How does an antibody grip a helical surface where oily side chains lie among acidic and polar ones? Covering the oily groups is favorable, but covering a charge or a hydrogen-bonding group takes away its water. This is the problem posed by a site on the flagellar export chaperone FliS from Hyphomicrobiales.

The target sequence: MFYEQARRSYENQETNFVEQTEDQHEIVRLILKELRKHLTIIVSDREIELSEQARHYSKAFTALHLLLSSIDTEKGGEISENLVTLYLYIQQQLIDGRTREEFTGDKNIVNIVADLLEAWENIR

The starting antibody Fv, with its heavy and light variable domains: VH: QVQLVQSGAEVKKPGASVKVSCKASGYLILLYTANWVRQAPGQGLEWMGEIDYKEGNTYYDEKFQGRVTMTRDTSISTAYMELSRLRSDDTAVYYCARSFKYVKVGMQNWGQGTTVTVSS VL: DIQMTQSPSFLSASVGDRVTITCRASQSISSNLAWYQQKPEKAPKRLIYKASTLQSGVPSRFSGSGSGTEFTLTISSLQPEDFATYYCQQDDSYPYTFGQGTKLEIK

Computed backbone of the complex, before any changes:
């Protein structure tokens, strides 16, 4: 049932938006913005339903996976290595910090992604 | 890939100051800190402090507190270390080294070193 | 301050030997330790970070292990280019500190 709705949403260009951009820089920027959005909610003190919490974690993990898969460590040199380490750190914080009540990991991960996004935008 | 290029050798008298520059190549500089490490002749490595490229925040080893000033100019990707009231035991090679700000990965890139000689 | 003590300070070995260098911290630094190689009149070069992660481009004969207070750098089969001075360094807490170094010489 929900997979038919997800497929229809894809056809409404939300997922296609990422696939249609030819600029690798723009793709990374958009994924970073998506990651920041979900991390902000995850680390917040706001009460959210468990199903909504699960959605934010799923989206954050998907964003991290896409960011990790986009890195060419052979051509990127040290910055690529640093970014891999950073994304794996954030991923581990989400895994270790996830509880039913509140996020207990490093809440600074939101600021880290915000700084990364700012730095990324400055190289355009 | 990333290059850290330091200013040239300096010869100074006791009581003077020295300012060493360190220009970094590459992008995403705002995600890094610059560290300063010195090495006296025949001795080991001694960490002096670091500066955050983005915010300019500094942390100095107490040993150098009051004598060291670290600054940076992000528009030219350059970090500076100034050491005042020089003594003969400040004779050393001074290195800049770059670390990633957000995770503990050590000092990934090092400059070629700047020899500072303090003599009467 | 966290004291870093390397052992041995000097090591004489032959090409092909297996070498182990130990680094001890005066308090737990988790896995926040890096190893550097320095050749005469050259800047240090990072070999390993996070105690055991090998930097890309560093030969696989180098490995690191340990956590907490005790760490080792191992070179499984020495090559002529491995004769250098090795430093450990903690980046767990300010001020960052280095071990005193281990000079590895050809026998």
């Amino acid at each position: 049932m929900f997979y038919e709705q997800a497929r229809r949403s894809y056809e409404n260009q939300e997922t296609n938006f990422v696939e249609q951009t030819e600029d690798q820089h723009e793709i990374v920027r958009l994924i970073l913005k998506e990651l920041r959005k979900h991390l902000t909610i995850i680390v917040s003190d706001r009460e959210i339903e468990l199903s909504e919490q699960a959605r934010h974690y799923s989206k954050a993990f998907t964003a991290l996976h896409l960011l990790l898969s986009s890195i060419d460590t052979e051509k990127g040199g040290e910055i690529s290595e640093n970014l891999v380490t950073l994304y794996l750190y954030i991923q581990q914080q989400l895994i270790d910090g996830r509880t039913r009540e509140e996020f207990t990991g490093d809440k600074n991960i939101v600021n880290i992604v915000a700084d990364l996004l700012e730095a990324w935008e400055n190289i355009r | 890939q990333v290059q850290l290029v330091q200013s040239g050798a300096e010869v100074k008298k006791p009581g003077a100051s020295v300012k060493v520059s360190c220009k970094a190549s590459g992008y995403l500089i705002l995600l890094y800190t610059a560290n300063w490490v010195r090495q006296a002749p025949g001795q080991g490595l001694e960490w002096m402090g670091e500066i955050d490229y983005k915010e300019g925040n500094t942390y100095y080893d107490e040993k150098f507190q009051g004598r060291v000033t670290m600054t940076r100019d992000t528009s030219i990707s350059t970090a500076y270390m100034e050491l005042s009231r020089l003594r003969s035991d400040d004779t050393a090679v001074y290195y800049c080294a770059r670390s990633f700000k957000y995770v503990k990965v050590g000092m990934q890139n090092w400059g070629q070193g700047t020899t500072v000689t303090v003599s009467s | 301050d966290i004291q870093m003590t390397q052992s041995p300070s000097f090591l004489s070995a032959s090409v092909g030997d297996r070498v182990t260098i130990t680094c001890r911290a005066s308090q737990s630094i988790s896995s926040n330790l890096a190893w550097y190689q320095q050749k005469p009149e050259k800047a240090p070069k990072r070999l390993i970070y996070k105690a055991s992660t090998l930097q890309s481009g560093v030969p696989s004969r180098f490995s690191g292990s340990g956590s907490g207070t005790e760490f080792t750098l191992t070179i499984s089969s020495l090559q002529p280019e491995d004769f250098a001075t090795y430093y450990c360094q903690q980046d767990d807490s300010y001020p960052y500190t280095f071990g005193q170094g281990t000079k590895l010489e050809i026998k």

Every structure and effect described here comes from comparing computed models, and none is measured. Numbering runs sequentially along each chain, and binder residues are marked heavy or light.

The starting design has no reliable pose, so its contacts are unknown. Will mutating heavy valine 103 to isoleucine, in CDR-H3, let it engage the target more strongly?

No, the prediction is that it engages less strongly. The mutant cannot be placed reliably either, so no contacts explain the loss.

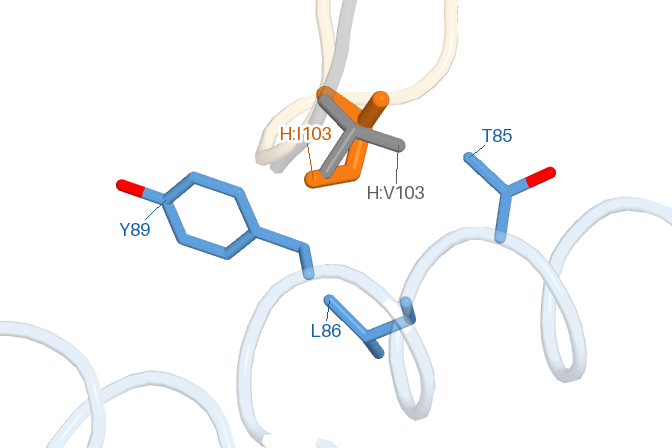
Heavy valine 103 to isoleucine is shown with target Thr85, Leu86 and Tyr89, with the old side chain gray, the new one orange and target residues blue. These views use one predicted model apiece and draw its polar contacts as dashes; a bond that most other predictions lack is treated as absent in the text.

Heavy Tyr102, in the same loop, likewise has no known partners. In your opinion, does heavy tyrosine 102 to asparagine push affinity up or down?

Predicted affinity goes down. The pose and the cause both remain uncertain, and the starting design is still the current lead.

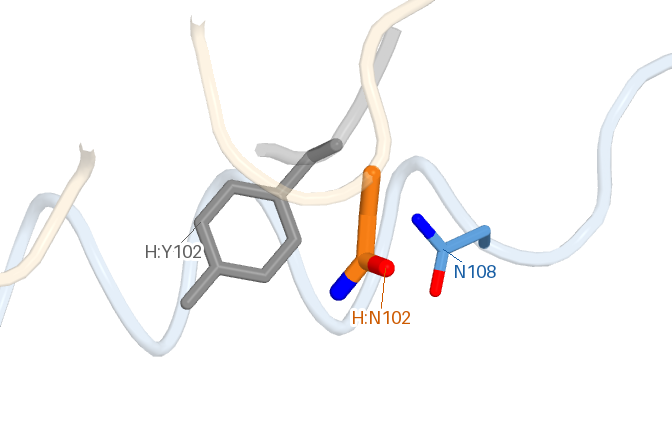
Heavy tyrosine 102 to asparagine is shown near target Asn108, with the old binder laid onto the new pose.

Does heavy tyrosine 27 to alanine, at a CDR-H1 position whose contacts are also unknown, make the binder stickier?

Yes, it is predicted to be far stickier, and it becomes the current lead. A reliable pose emerges, with heavy Ala27 just grazing target Ile79 and Ile123. Since alanine contributes so little contact, the gain probably comes from removing a ring that obstructs docking.

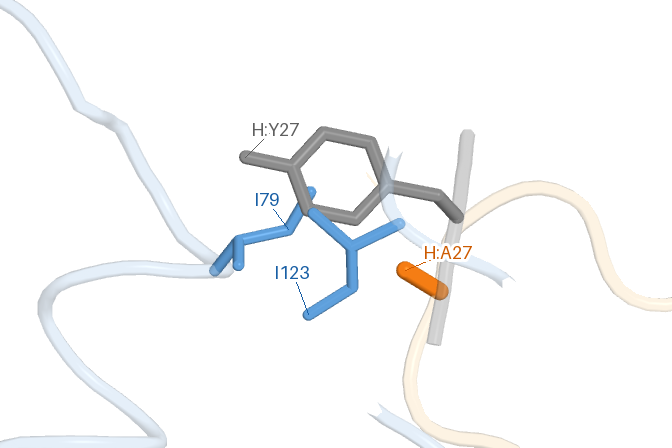
Heavy tyrosine 27 to alanine is shown with target Ile79 and Ile123.

In this lead, heavy Val103 rests against target Tyr89. Does heavy valine 103 to isoleucine make the association less stable here?

Yes, the modelled association is less stable. Heavy Ile103 reaches target Leu86 and Ile112 as well as Tyr89, but heavy Leu31 loses its hold on target Leu86. The larger side chain may crowd a useful neighbor.

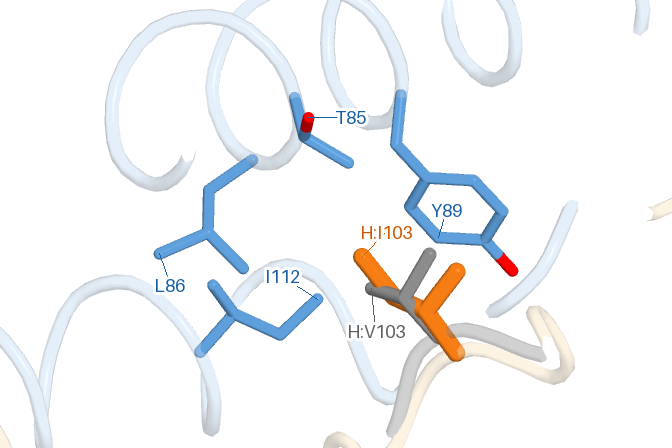
Heavy valine 103 to isoleucine is shown with target Thr85, Leu86, Tyr89 and Ile112.

Heavy Glu55, in CDR-H2, has no consistent partner on the target. How does heavy glutamate 55 to arginine change binding?

It erodes predicted binding. Heavy Arg55 forms a salt bridge with target Asp115, but the pose shifts, parting heavy Val2 from target Glu78 and heavy Leu28 from target Leu83. The new contacts apparently fail to repay those losses.

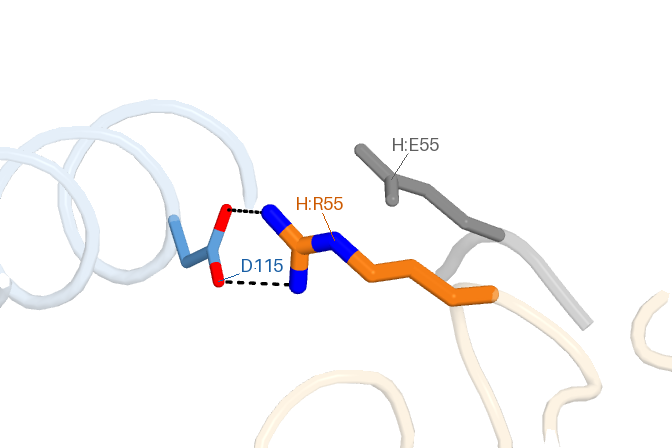
Heavy glutamate 55 to arginine is shown with target Asp115.

Heavy Lys101, in CDR-H3, only brushes target Asp115. Will heavy lysine 101 to arginine let the binder engage more strongly?

No, it is expected to engage far less strongly. Heavy Arg101 makes a salt bridge with target Asp115, while heavy Val2 leaves target Glu78 and heavy Leu31 leaves target Leu86. Fitting the broader charged group seems to disturb packing elsewhere.

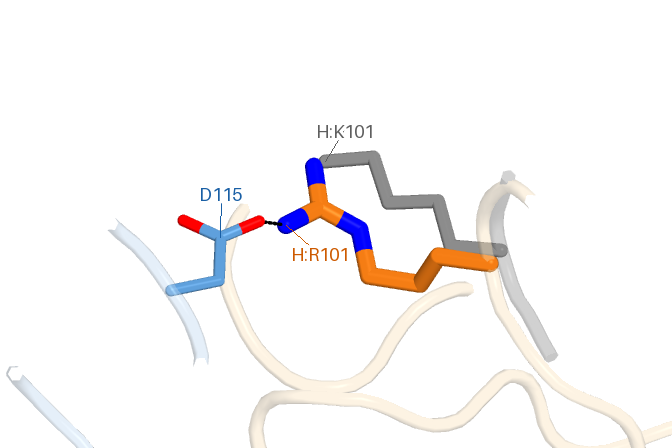
Heavy lysine 101 to arginine is shown with target Asp115.

Heavy Phe100, in CDR-H3, lies against target Asn82, Thr85 and Leu86. Would you expect heavy phenylalanine 100 to isoleucine to push affinity up or down?

Computed affinity drops sharply. Heavy Ile100 keeps target Asn82 and Leu86 but misses Thr85, and heavy Leu31 slips off target Leu86. A branched side chain probably cannot cover the helix as the flat ring does.

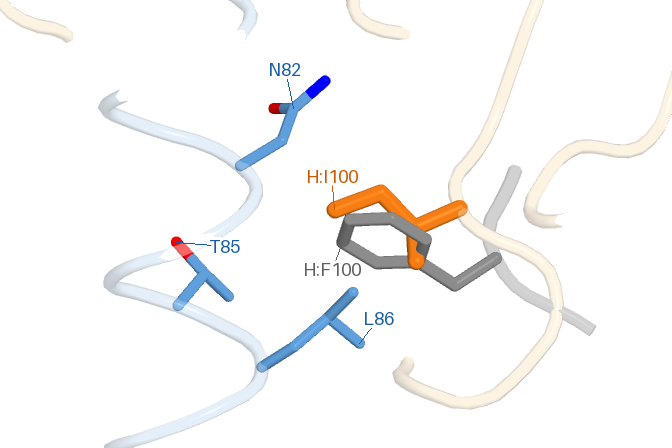
Heavy phenylalanine 100 to isoleucine is shown with target Asn82, Thr85 and Leu86.

Heavy Tyr32, in CDR-H1, hydrogen-bonds to target Asn82. Does heavy tyrosine 32 to leucine make the binder stickier?

No, it is modelled as about equally sticky, and the current lead stands. Heavy Leu32 makes no lasting target contact, which suggests that the hydrogen bond brings little net benefit.

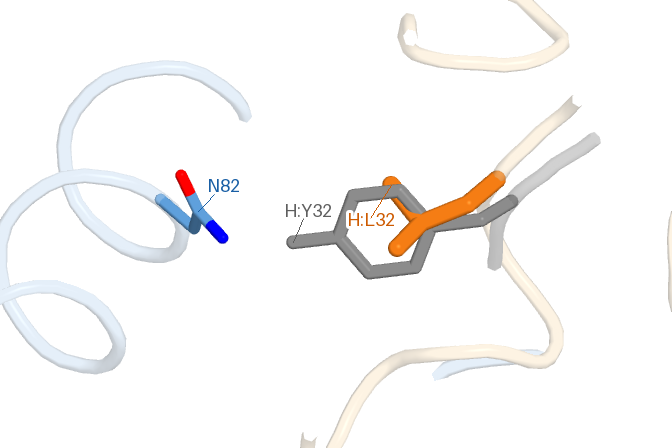
Heavy tyrosine 32 to leucine is shown with target Asn82.

Heavy Leu28, in CDR-H1, nestles against target Leu83, Leu116 and Ile123. Does heavy leucine 28 to tryptophan destabilize the association?

Yes, predicted stability falls. The pose shifts, with heavy Trp28 lying on target Ile79, Ala119, Trp120 and Ile123, while heavy Leu30 loses target Glu118 and heavy Leu31 loses target Leu86. The indole is probably too large for the leucine's niche.

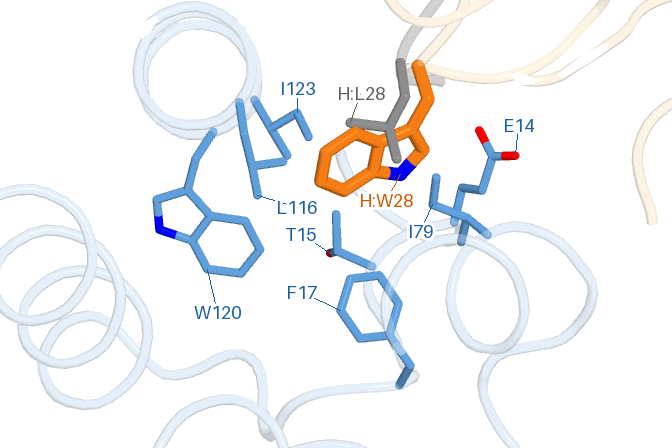
Heavy leucine 28 to tryptophan is shown with target residues including Ile79, Leu116, Trp120 and Ile123, with the old binder laid onto the new pose.

Heavy Asp52, in CDR-H2, makes no persistent contact with the target. Briefly, how does heavy aspartate 52 to threonine change binding?

It boosts predicted binding, and this mutation joins heavy Ala27 in the current lead. Heavy Thr52 has no regular target partner either, but heavy Lys101 now forms a salt bridge with target Asp115. Heavy Lys54 stops packing against that aspartate, and heavy Glu55 draws near it despite their like charges. Removing a negative charge may free the binder's lysines to pair with an acidic surface.

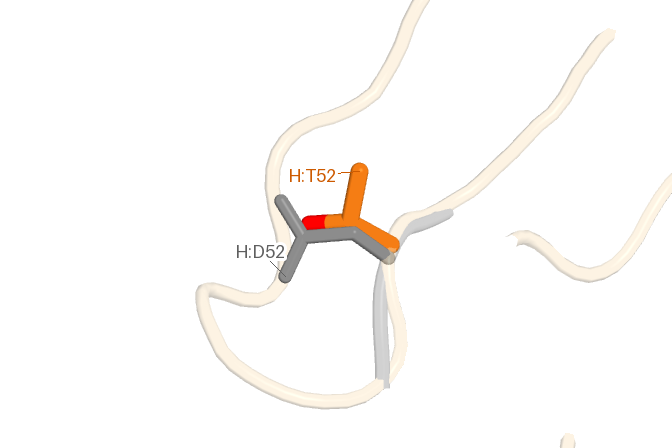
Heavy aspartate 52 to threonine is shown with no target residue close enough to draw.

Heavy Tyr32 still hydrogen-bonds to target Asn82. Will heavy tyrosine 32 to leucine let this new lead engage more strongly?

No, it is predicted to engage about as strongly, and the mutation is set aside. Heavy Leu32 again finds no steady partner, and heavy Gln108 also loses its hydrogen bond to target Asn82. As in the earlier trial, such bonds seem to add little.

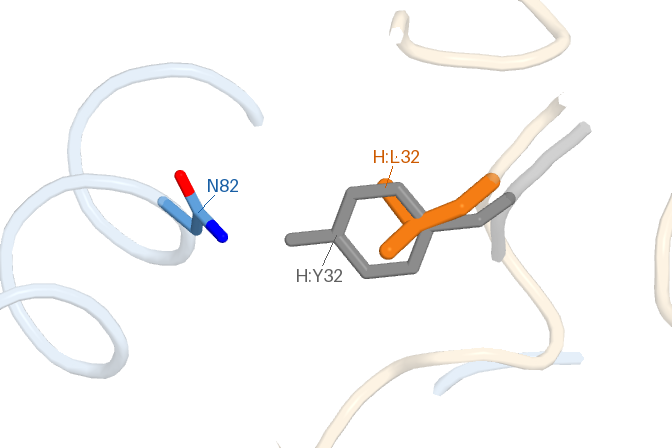
Heavy tyrosine 32 to leucine is shown beside target Asn82.

Heavy Arg98, in CDR-H3, lightly touches target Glu78 and Asn82. Which way do you think heavy arginine 98 to tyrosine pushes affinity?

Predicted affinity goes far down. Heavy Tyr98 holds no steady target contact, heavy Leu31 loses target Leu86 and Ile112, and heavy Phe100 loses target Thr85. A positive charge near target Glu78 may matter more than the light touch suggests.

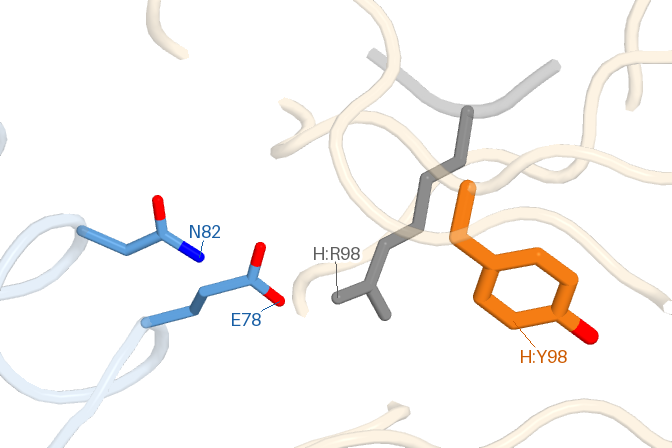
Heavy arginine 98 to tyrosine is shown with target Glu78 and Asn82.

Does heavy arginine 98 to leucine, replacing the same residue that skims target Glu78 and Asn82, make the binder stickier?

No, it is computed to be far less sticky. Heavy Leu98 finds no lasting partner, the pose shifts, and heavy Leu31 and Phe100 suffer the same losses. Similar results from two differently shaped neutral residues point to the missing charge.

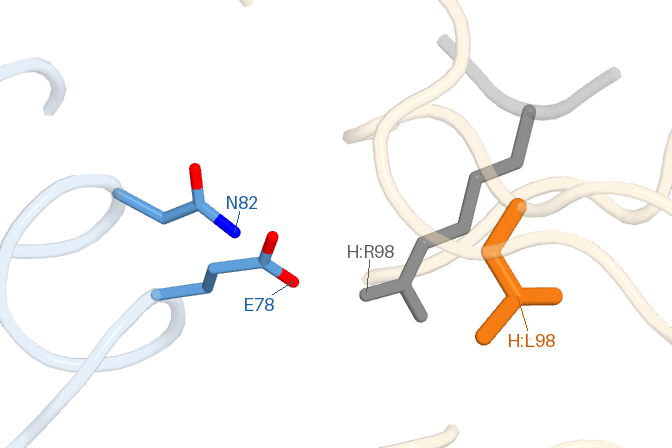
Heavy arginine 98 to leucine is shown with target Glu78 and Asn82.

Heavy Phe100 still covers target Asn82, Thr85 and Leu86. Does heavy phenylalanine 100 to serine make the association less stable?

Yes, the predicted association is far less stable, and the binder can no longer be placed with confidence. Together with the isoleucine trial, this suggests that the ring is a central anchor.

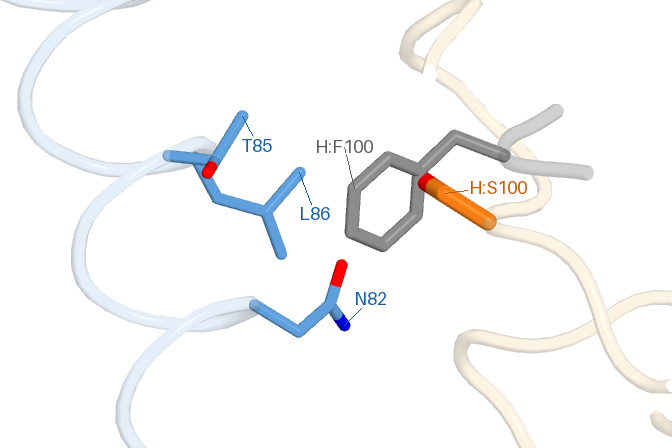
Heavy phenylalanine 100 to serine is shown with target Asn82, Thr85 and Leu86.

The current lead retains the hydrogen bond from heavy Tyr32 to target Asn82. In short, how does heavy tyrosine 32 to phenylalanine change binding?

It boosts modelled binding and is carried into the current lead. Heavy Phe32 only grazes target Asn82, while heavy Ala27 takes over from heavy Leu28 against target Ile79. Perhaps the ring helps and the hydroxyl carries a cost, which would explain why leucine, lacking both, breaks even.

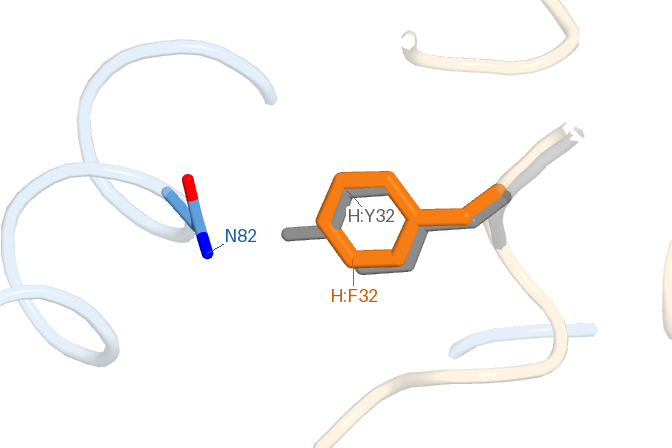
Heavy tyrosine 32 to phenylalanine is shown with target Asn82.

Heavy Arg98 now forms a salt bridge with target Glu78. Will heavy arginine 98 to lysine let the binder engage more strongly?

No, it is expected to engage about as strongly, so arginine stays. Heavy Lys98 preserves the salt bridge, and heavy Ala27 settles against target Ile123. Charge seems to count for more than exact shape at this position.

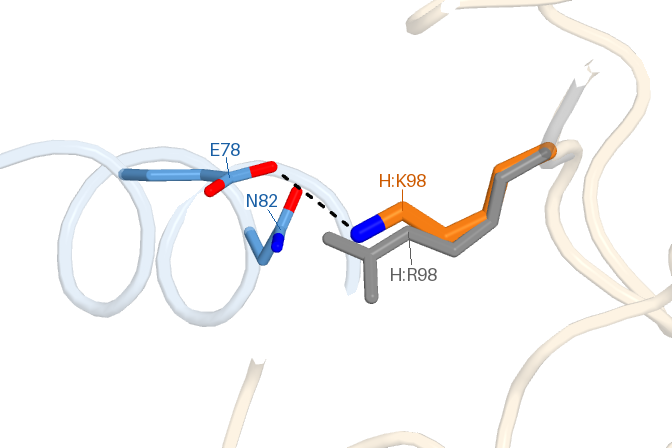
Heavy arginine 98 to lysine is shown with target Glu78 and Asn82.

Heavy Leu28 now sits against target Leu83 and Ile123. In your view, does heavy leucine 28 to phenylalanine push affinity up or down?

Computed affinity goes down. Heavy Phe28 meets target Ile79, Leu116, Ala119 and Trp120 instead, and heavy Ala27, Leu30 and Leu31 each give up packing. Like tryptophan, it misses target Leu83 and probably crowds its neighbors.

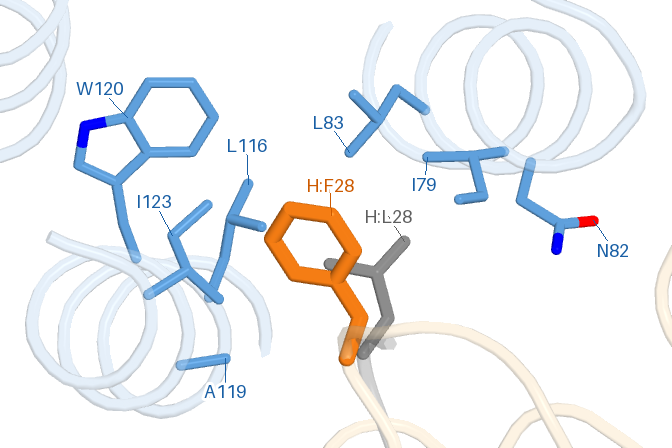
Heavy leucine 28 to phenylalanine is shown with target residues including Ile79, Leu83, Leu116, Trp120 and Ile123.

The best design overall combines heavy tyrosine 27 to alanine, heavy aspartate 52 to threonine and heavy tyrosine 32 to phenylalanine. It has a confidently modelled interface and is predicted to bind far better than the start.

Its sequence: VH: QVQLVQSGAEVKKPGASVKVSCKASGALILLFTANWVRQAPGQGLEWMGEITYKEGNTYYDEKFQGRVTMTRDTSISTAYMELSRLRSDDTAVYYCARSFKYVKVGMQNWGQGTTVTVSS VL: DIQMTQSPSFLSASVGDRVTITCRASQSISSNLAWYQQKPEKAPKRLIYKASTLQSGVPSRFSGSGSGTEFTLTISSLQPEDFATYYCQQDDSYPYTFGQGTKLEIK

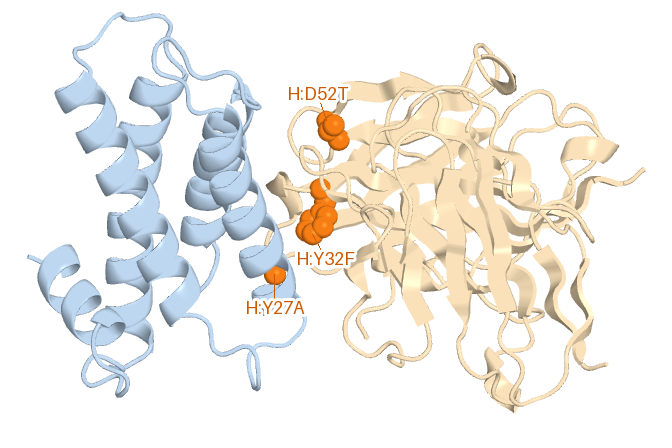
The whole final complex is shown with the target pale blue, the binder pale orange and the side chains that differ from the start as orange spheres.

For this target, the predictions favor a closely fitted hydrophobic center flanked by positive charges. Heavy Phe100 supplies an aromatic ring over target Asn82, Thr85 and Leu86. Heavy Leu28 fits against target Leu83 and Ile123, and heavy Leu31 against target Leu86, Ile112 and Leu116, packing that many weaker variants disturb. Heavy Tyr102 covers target Asn108, Asn111 and Ile112, and compact heavy Val103 meets target Tyr89.

At the edges, the models favor arginine or lysine at heavy position 98, opposite target Glu78. Heavy Lys101 pairs with target Asp115, and heavy Lys54 with target Asp115 and Glu118. Light Ser56 adds a hydrogen bond to target Glu81. The preferred supporting residues are a small alanine at heavy 27, a ring without a hydroxyl at heavy 32 and a neutral threonine at heavy 52.

The predictions argue against extra bulk at heavy 27, 28 or 103, against losing the charge at heavy 98 or the ring at heavy 100 or 102, and against arginine at heavy 55 or 101, where a new salt bridge comes with lost contacts elsewhere.